Antibody Fv variants against a lipoprotein with a Yx(FWY)xxD motif

The starting design was an antibody Fv that sat on a surface formed mostly by loops of its target, a lipoprotein with a Yx(FWY)xxD motif. Its heavy chain (HC) and light chain (LC) both took part in the interface.

Target sequence: MRKYIAATLALSAAALFSAGAQAQAVKTQDGVLVNSAGMTLYTFDKDAGGKSACNDQCAKLWPPVMASADAKPMGDLTVITRDDGSKQWASKGKPLYTFSKDAKAGDKSGDNFKDVWHAAKP

Starting design: VH: EVQLVQSGAEVKKPGESLKISCKGSGYIFSLPYIGWVRQMPGKGLEWMGMIYALISKIYYSEKFKVQVTISADKSISTAYLQWSSLKASDTAMYYCARDDVYSPGAYAYWGQGTLVTVSS VL: DIVMTQTPLSLSVTPGQPASISCRSSQSVEDKYGLKWLHWYLQKPGQSPQLLIYEASNRASGVPDRFSGSGSGTDFTLKISRVEAEDVGVYYCMQSLTSVFTFGQGTKVEIK

Predicted complex (target, then binder):
Amino acid sequence: MRKYIAATLALSAAALFSAGAQAQAVKTQDGVLVNSAGMTLYTFDKDAGGKSACNDQCAKLWPPVMASADAKPMGDLTVITRDDGSKQWASKGKPLYTFSKDAKAGDKSGDNFKDVWHAAKP
Amino acid sequence: EVQLVQSGAEVKKPGESLKISCKGSGYIFSLPYIGWVRQMPGKGLEWMGMIYALISKIYYSEKFKVQVTISADKSISTAYLQWSSLKASDTAMYYCARDDVYSPGAYAYWGQGTLVTVSS
Amino acid sequence: DIVMTQTPLSLSVTPGQPASISCRSSQSVEDKYGLKWLHWYLQKPGQSPQLLIYEASNRASGVPDRFSGSGSGTDFTLKISRVEAEDVGVYYCMQSLTSVFTFGQGTKVEIK
Repeated sequence: MRKYIAATLALSAAALFSAGAQAQAVKTQDGVLVNSAGMTLYTFDKDAGGKSACNDQCAKLWPPVMASADAKPMGDLTVITRDDGSKQWASKGKPLYTFSKDAKAGDKSGDNFKDVWHAAKP
Repeated sequence: EVQLVQSGAEVKKPGESLKISCKGSGYIFSLPYIGWVRQMPGKGLEWMGMIYALISKIYYSEKFKVQVTISADKSISTAYLQWSSLKASDTAMYYCARDDVYSPGAYAYWGQGTLVTVSS
Repeated sequence: DIVMTQTPLSLSVTPGQPASISCRSSQSVEDKYGLKWLHWYLQKPGQSPQLLIYEASNRASGVPDRFSGSGSGTDFTLKISRVEAEDVGVYYCMQSLTSVFTFGQGTKVEIK
């Protein structure tokens, strides 16, 4: 009786750990998407077809939200490939970025920047 | 390749209407700011206005706000500049331009220009 | 509207010599993040304008490194370290800080 109960609990614990680890990369806080550090995430209107147009100098001002090579889609979150082969998180097909001028978690200084950058919403 | 191709030269009389066009290709039409710039004979560049077609937002120089209409037709990737009643002082070269992806408002791409001549 | 004032309005330069063009704005064209919404264009004779410098100091694609931009606030400069025959034309500054853009009057550069 006790040996069968121990095996079942071990399987359940492993499944819970795997699900929890993936949920931390992009999460919702106060009605906007944030990264694991709580920094606001943004979308860029000039991105199209699930492809990032923000490279080089643009990416220094708006750092992409990088995904690991083995990241898997989850809900509205997908993974796109950047021009240099690195992976980036996207929400509803729109690549995600942080804003280098935000100083702390909860800052939204990039929202409506030149009408082409917007805080990402779930 | 990004291209902005404008409609051909126009010879008009005062009081006539006119609509000139700027057709974009090689990019997603609705994403850049598309501006209109006037150059009177022998004079400098004057910004007239622009359209951000993604949200149908139009911005005008105060000088041109009541003189022209800026519009776009996304289905054919074309921006327009329009007069309801031309004046001889509208004789000029008219350029369309769009920004680069990285610097909104920095006009990296220009059309070839449309010469408009208004004389009686 | 933000008024952009260029000096000089005309410049005659011996080939190989430097040239400098000033652009002053009626109010700062820097945003609250320190980004400088000031651009430079060249219109060669008989051609459409072309972008030279964007955001005060960044060379556009294909622009030779003899062209440089600098400045802040209301005071900006375009420099050509060694003027060449192909550099003749009219140079314009333009601000895009506000939703109403404005050009300077232009500076005509000639070879003497």

Binder residues carry an HC or LC label, and numbering runs sequentially along each chain, without an antibody scheme. HC Asp99 formed a salt bridge with target Lys46, while HC Tyr52 and HC Tyr59 made hydrogen bonds to target Asp45 and Asp115, respectively. LC Tyr33, LC Leu35 and LC Trp37 gathered around target Phe113, and the backbone of LC Ser96 and LC Leu97 hydrogen-bonded to target Lys114.

All structures here are models, and the changes in binding are computed estimates that no experiment has checked. Each variant was made from and compared with the parent, meaning the best design up to that point.

The first variant had alanine in place of HC Tyr52, a CDR-H2 residue that hydrogen-bonded to target Asp45 and lay against Val116. It was predicted to bind more weakly and was dropped. Its placement on the target was uncertain, but a methyl group would presumably be too short to replace either the ring or its hydroxyl.

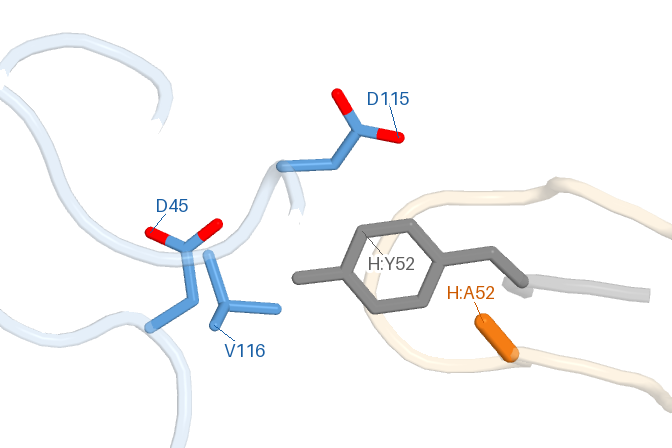
Alanine (orange) in place of HC Tyr52 (gray), with target Asp45, Asp115 and Val116 in blue. Only one of the repeated predictions is pictured each time, with dashes for its possible hydrogen bonds; the text follows the consensus of the predictions, so the two can differ.

Glutamate was tried in place of LC Trp37, a framework residue resting against target Phe113 and Lys114. The variant scored below the parent. No reliable bound arrangement emerged, though the result suggests that a negative charge near the lysine could not make up for a broad aromatic surface.

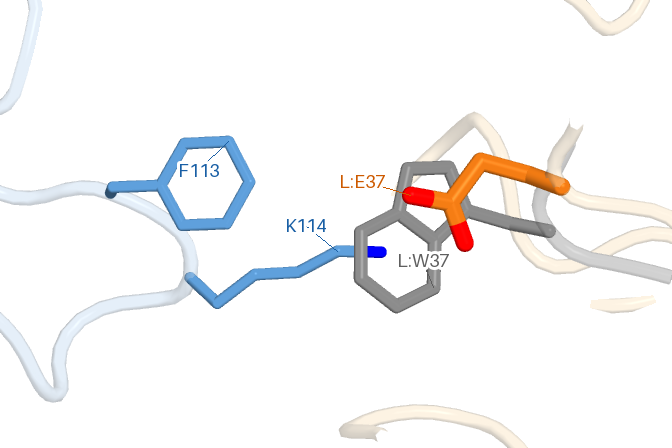
Glutamate in place of LC Trp37, beside target Phe113 and Lys114.

In CDR-H3, glutamate went in place of HC Val101, which nestled against target Phe44, Lys46 and Ala53. This swap was predicted to diminish binding and was set aside. The modeled complex was too uncertain to show new contacts. Stripping water from a carboxylate in this partly nonpolar spot may have been costly.

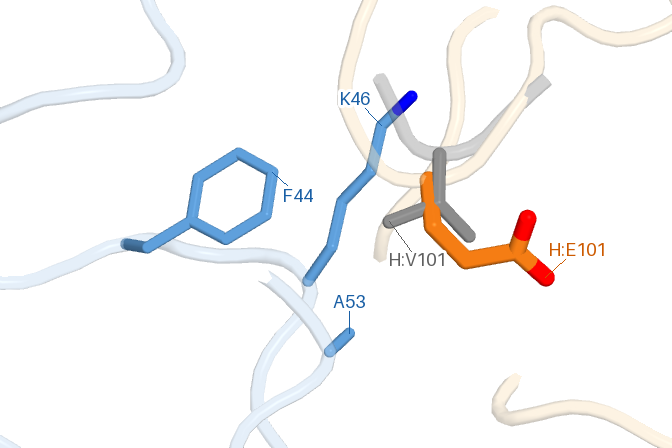
Glutamate in place of HC Val101, with target Phe44, Lys46 and Ala53.

Tryptophan in place of LC Leu97 altered a CDR-L3 residue that reached target Lys114 through a backbone hydrogen bond. The variant scored far below the parent, and its position on the target could not be settled. The bulky ring might have disturbed the loop shape that presented this backbone to the lysine.

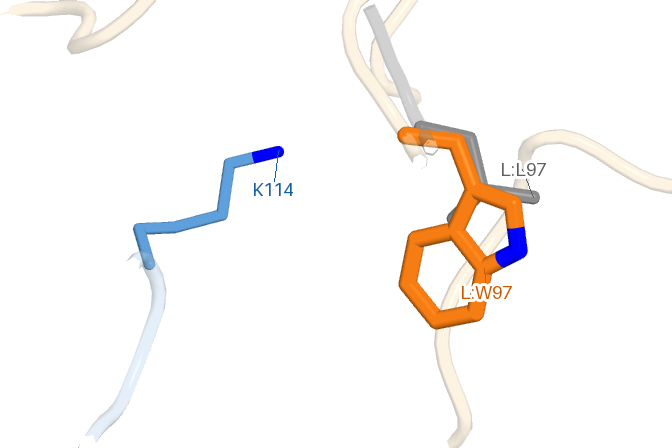
Tryptophan in place of LC Leu97, near target Lys114.

Next came tyrosine in place of HC Pro32, a CDR-H1 residue that only grazed target Lys46. The variant was predicted to bind much more tightly and became the parent. The tyrosine lay against Lys46, HC Tyr33 gained a hydrogen bond to target Asp115, and LC Tyr33 gained a backbone hydrogen bond to target Lys101. An aromatic face suits the long hydrocarbon stem of lysine, and removing proline may also have let the loop settle differently.

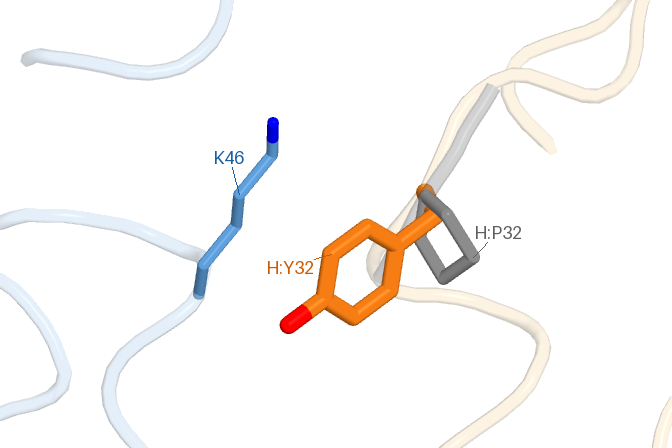
Tyrosine in place of HC Pro32, next to target Lys46.

Phenylalanine in place of HC Tyr52 removed the hydroxyl from a side chain that hydrogen-bonded to target Asp45 and pressed against Asp45, Asp115 and Val116. The swap was predicted to weaken binding greatly and was not kept. There was no dependable model of the new contacts. Since both alanine and phenylalanine lost ground here, the hydroxyl's bond to the aspartate probably mattered.

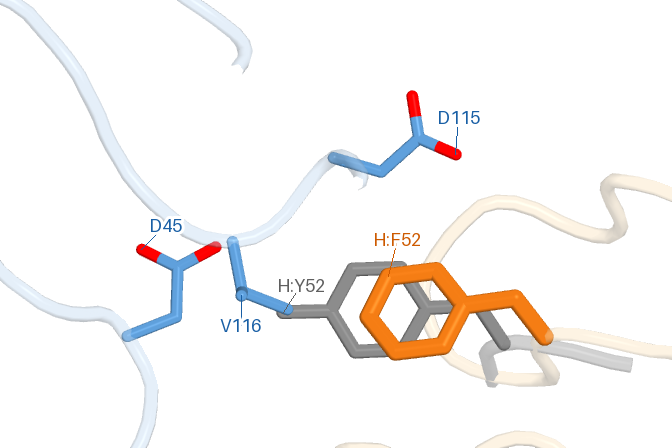
Phenylalanine in place of HC Tyr52, with target Asp45, Asp115 and Val116.

One variant combined glutamate in place of HC Asp100 with aspartate in place of HC Pro104, both in CDR-H3. The former position made a backbone hydrogen bond to target Lys46, and the proline leaned on target Lys114. Together the swaps scored below the parent. Both contacts survived, HC Ile28 and HC Val101 picked up target Ala48 and Phe44, respectively, and HC Tyr102 lost its packing against target Asn55. These shifts did not clearly explain the result, and neither swap was tested alone.

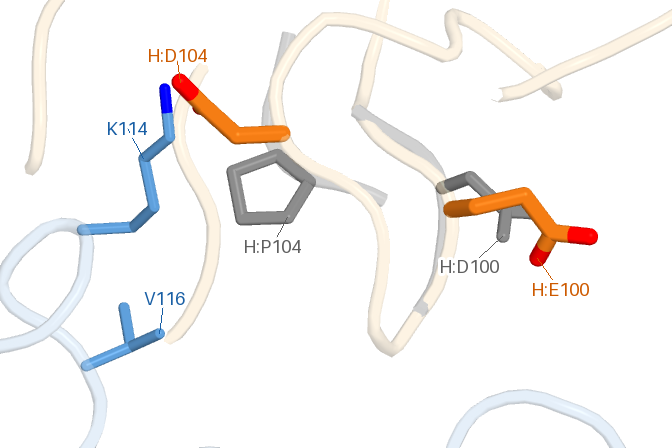
Aspartate in place of HC Pro104 and glutamate in place of HC Asp100, with target Lys114 and Val116.

Arginine was put in place of HC Ile55, a CDR-H2 residue with no consistent contact with the target. This was predicted to boost binding, and the swap was carried forward. The arginine formed a salt bridge with target Asp45 and lay against target His118, hydrogen-bonding to it as well. Its length and charge likely gave it partners that isoleucine could not engage. Elsewhere, HC Tyr102 gained a hydrogen bond to target Asp56, and HC Val101 parted from target Ala53.

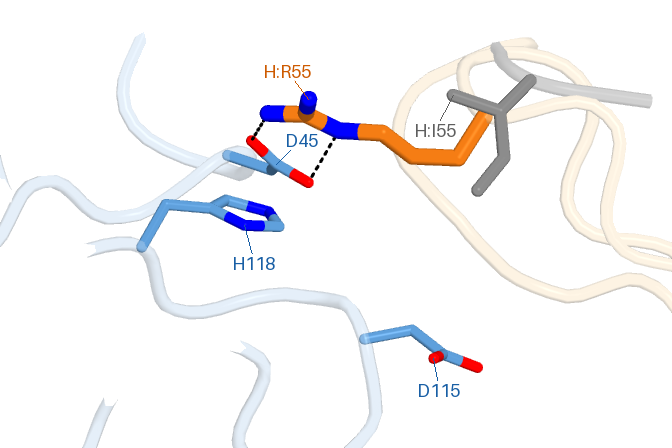
Arginine in place of HC Ile55, with target Asp45, Asp115 and His118.

Lysine in place of HC Arg55 kept the positive charge at the position that now engaged target Asp45 and His118. The variant was predicted to bind more weakly, so arginine stayed. The lysine only brushed those residues, although HC Lys57 gained a salt bridge with target Asp115 and LC Asn58 a hydrogen bond to target Gln57. Charge alone appeared insufficient without the reach and flat, hydrogen-bonding tip of arginine.

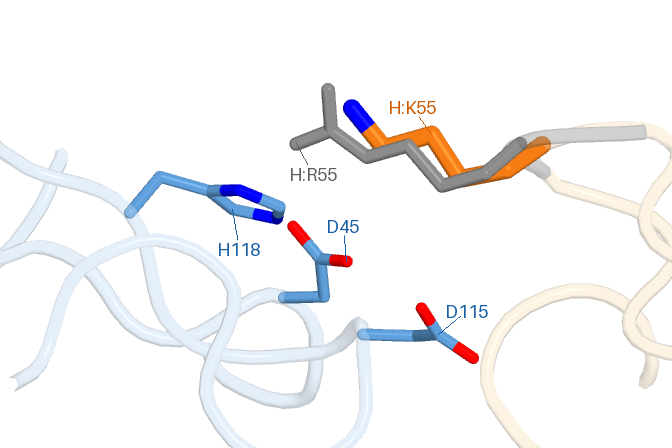
Lysine in place of HC Arg55, with target Asp45, Asp115 and His118.

Phenylalanine was then tried in place of LC Trp37, whose indole touched target Phe113 and Lys114. The swap was predicted to diminish binding and was discarded. The smaller ring still met Lys114 but no longer reached Phe113. Along with the glutamate variant, this suggested that the position needed an aromatic surface wide enough to span both.

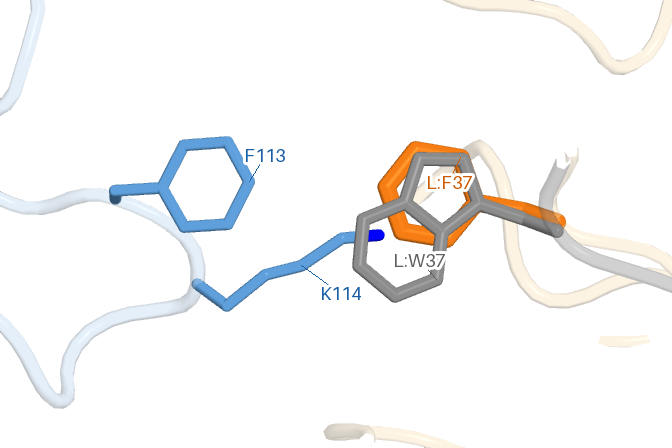
Phenylalanine in place of LC Trp37, beside target Phe113 and Lys114.

Another variant paired phenylalanine in place of LC Tyr33, in CDR-L1, with tyrosine in place of LC Asn58, in CDR-L2. The old tyrosine lay against target Phe99, Lys101 and Phe113 and made a backbone hydrogen bond to Lys101, while the asparagine hardly reached target Gln57. The pair was predicted to strengthen binding, and both swaps entered the parent. LC Phe33 kept those contacts and added target Ser109, LC Tyr58 rested against Gln57, and LC Tyr54 gained a hydrogen bond to that glutamine. A less polar ring among the target's phenylalanines or fuller coverage of Gln57 could have helped, but their shares could not be separated.

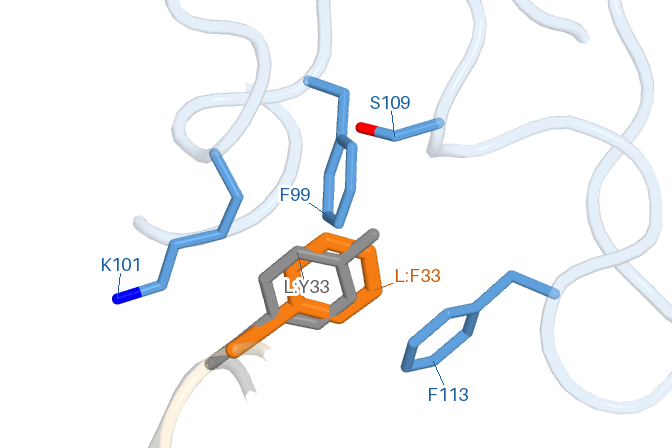
Phenylalanine in place of LC Tyr33, with target Phe99, Lys101, Ser109 and Phe113.

Leucine went in place of HC Tyr32, whose ring lay against target Lys46. This variant scored far below the parent, and tyrosine was retained. Leucine still touched the lysine, but HC Tyr102 lost its packing against target Cys54, Asn55 and Asp56. With both proline and leucine trailing tyrosine, the aromatic side chain seemed important in itself, perhaps partly as a support for CDR-H3.

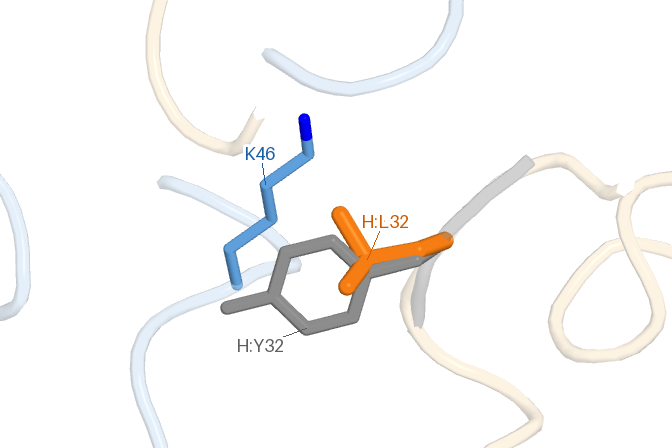
Leucine in place of HC Tyr32, next to target Lys46.

In CDR-L3, phenylalanine was put in place of LC Ser96, whose backbone hydrogen-bonded to target Lys114. Predicted binding was about the same, and the parent was kept. The backbone bond persisted and the ring added packing against the lysine, while HC Val101 lost a backbone hydrogen bond to target Lys46 and HC Tyr102 lost touch with target Cys54. The gain and losses may have canceled.

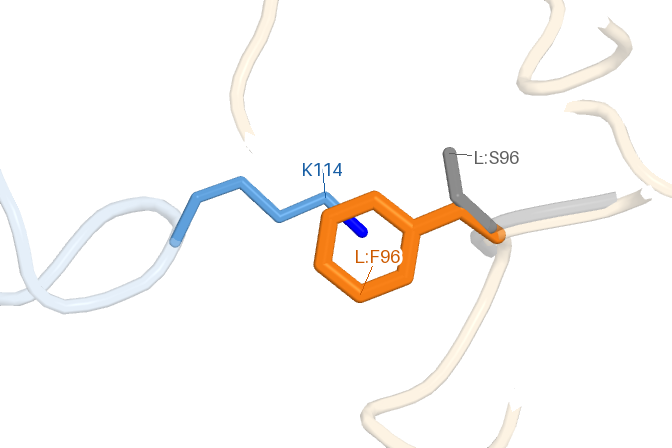
Phenylalanine in place of LC Ser96, near target Lys114.

Valine in place of HC Tyr102 shortened a CDR-H3 side chain that covered target Cys54, Asn55, Asp56 and Cys58, with hydrogen bonds to Asp56 and the Asn55 backbone. The variant scored about level with the parent and was not adopted. Valine touched only Cys58, so the contacts did not account for the result. Possibly the tyrosine's hydrogen bonds offered little over those the same groups could make with water.

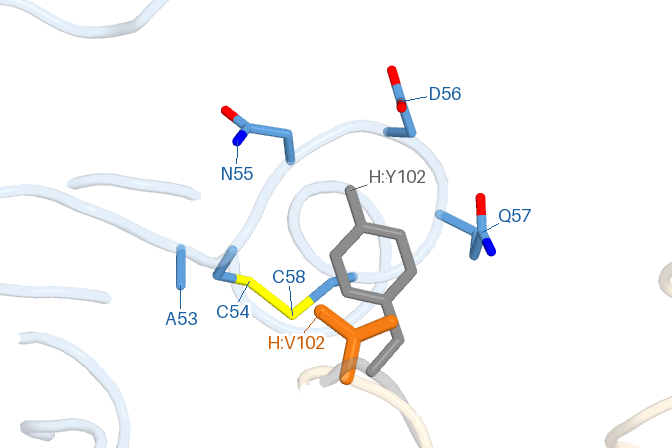
Valine in place of HC Tyr102, along the target stretch from Ala53 to Cys58.

Tryptophan was tried in place of LC Asp31, a CDR-L1 residue in only glancing contact with target Phe113. The variant was predicted to bind much more weakly and was dropped. The tryptophan settled against Phe113, but LC Phe33 lost its own contact there, and HC Tyr102 lost packing against target Cys54 and Asp56. The large ring may have crowded an already occupied patch, or the aspartate may have helped shape its loop.

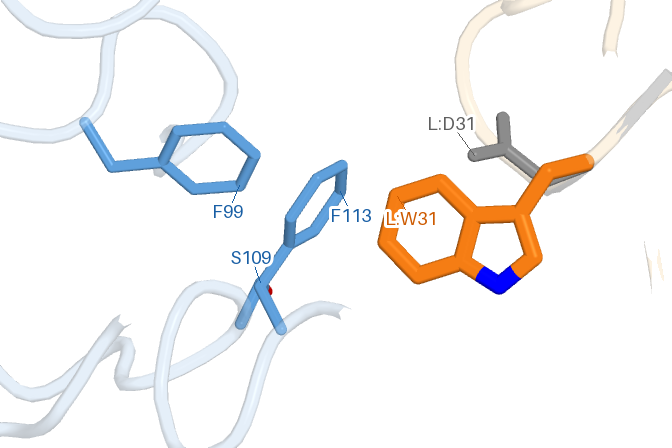
Tryptophan in place of LC Asp31, with target Phe99, Ser109 and Phe113.

Isoleucine went in place of HC Asp99, the CDR-H3 residue salt-bridged to target Lys46. This swap was predicted to diminish binding sharply, and aspartate stayed. Isoleucine made only a packing contact with the lysine, and HC Tyr102 again lost packing against target Cys54 and Asp56. The likeliest cost was enclosing a positive charge without its acidic partner.

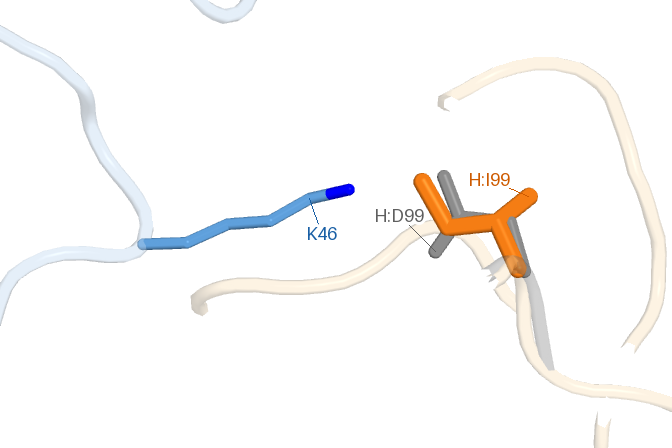
Isoleucine in place of HC Asp99, next to target Lys46.

Tyrosine in place of HC Lys57, in CDR-H2, was combined with methionine in place of LC Leu35, in CDR-L1. The lysine had rested against target Asp115, and the leucine against target Leu61 and Phe113. The combination was predicted to weaken binding, and neither swap was kept. Both new residues held the same partners, while HC Tyr102 lost its packing against target Asn55 and Asp56 and its hydrogen bond to Asp56. Removing a positive charge near Asp115 or adding a more flexible side chain near Phe113 could have contributed, but neither was isolated.

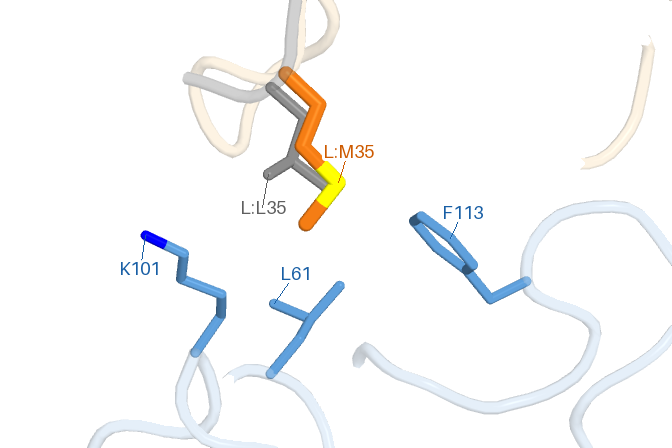
Methionine in place of LC Leu35, with target Leu61, Lys101 and Phe113.

The best design overall carried tyrosine in place of HC Pro32, arginine in place of HC Ile55, phenylalanine in place of LC Tyr33 and tyrosine in place of LC Asn58. It was predicted to bind much more tightly than the starting design, and its interface was modeled with confidence.

Final design: VH: EVQLVQSGAEVKKPGESLKISCKGSGYIFSLYYIGWVRQMPGKGLEWMGMIYALRSKIYYSEKFKVQVTISADKSISTAYLQWSSLKASDTAMYYCARDDVYSPGAYAYWGQGTLVTVSS VL: DIVMTQTPLSLSVTPGQPASISCRSSQSVEDKFGLKWLHWYLQKPGQSPQLLIYEASYRASGVPDRFSGSGSGTDFTLKISRVEAEDVGVYYCMQSLTSVFTFGQGTKVEIK

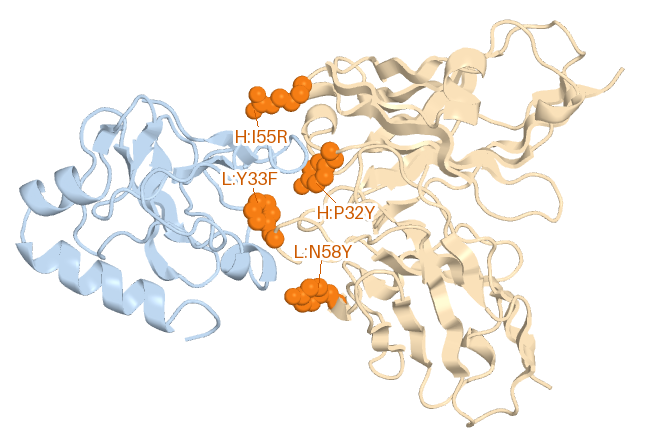
The whole final complex, with the target in pale blue, the binder in pale orange and the side chains that differ from the start as orange spheres.

The predictions favored a binder that gave the target's charged loop residues closely matched partners. Target Lys46 was best served by an acid at HC position 99 and a tyrosine ring at HC position 32. Target Asp45 called for tyrosine, hydroxyl included, at HC position 52, and for arginine at HC position 55, where it also reached target His118. Around target Phe113 and Lys114, the models preferred the broad ring of LC Trp37 and a CDR-L3 backbone positioned for hydrogen bonding. LC Phe33 and LC Tyr58 were favored as a pair, covering the target's aromatic patch and Gln57.

HC position 102 tolerated valine and LC position 96 tolerated phenylalanine, so more contact did not always mean tighter predicted binding. The predictions argued against tryptophan at LC positions 31 and 97, a nonpolar replacement for HC Asp99, and glutamate at LC position 37 or HC position 101 despite the nearby target lysines. Even conservative swaps were disfavored at HC Tyr52, HC Arg55 and LC Trp37, where the exact side chain appeared to matter.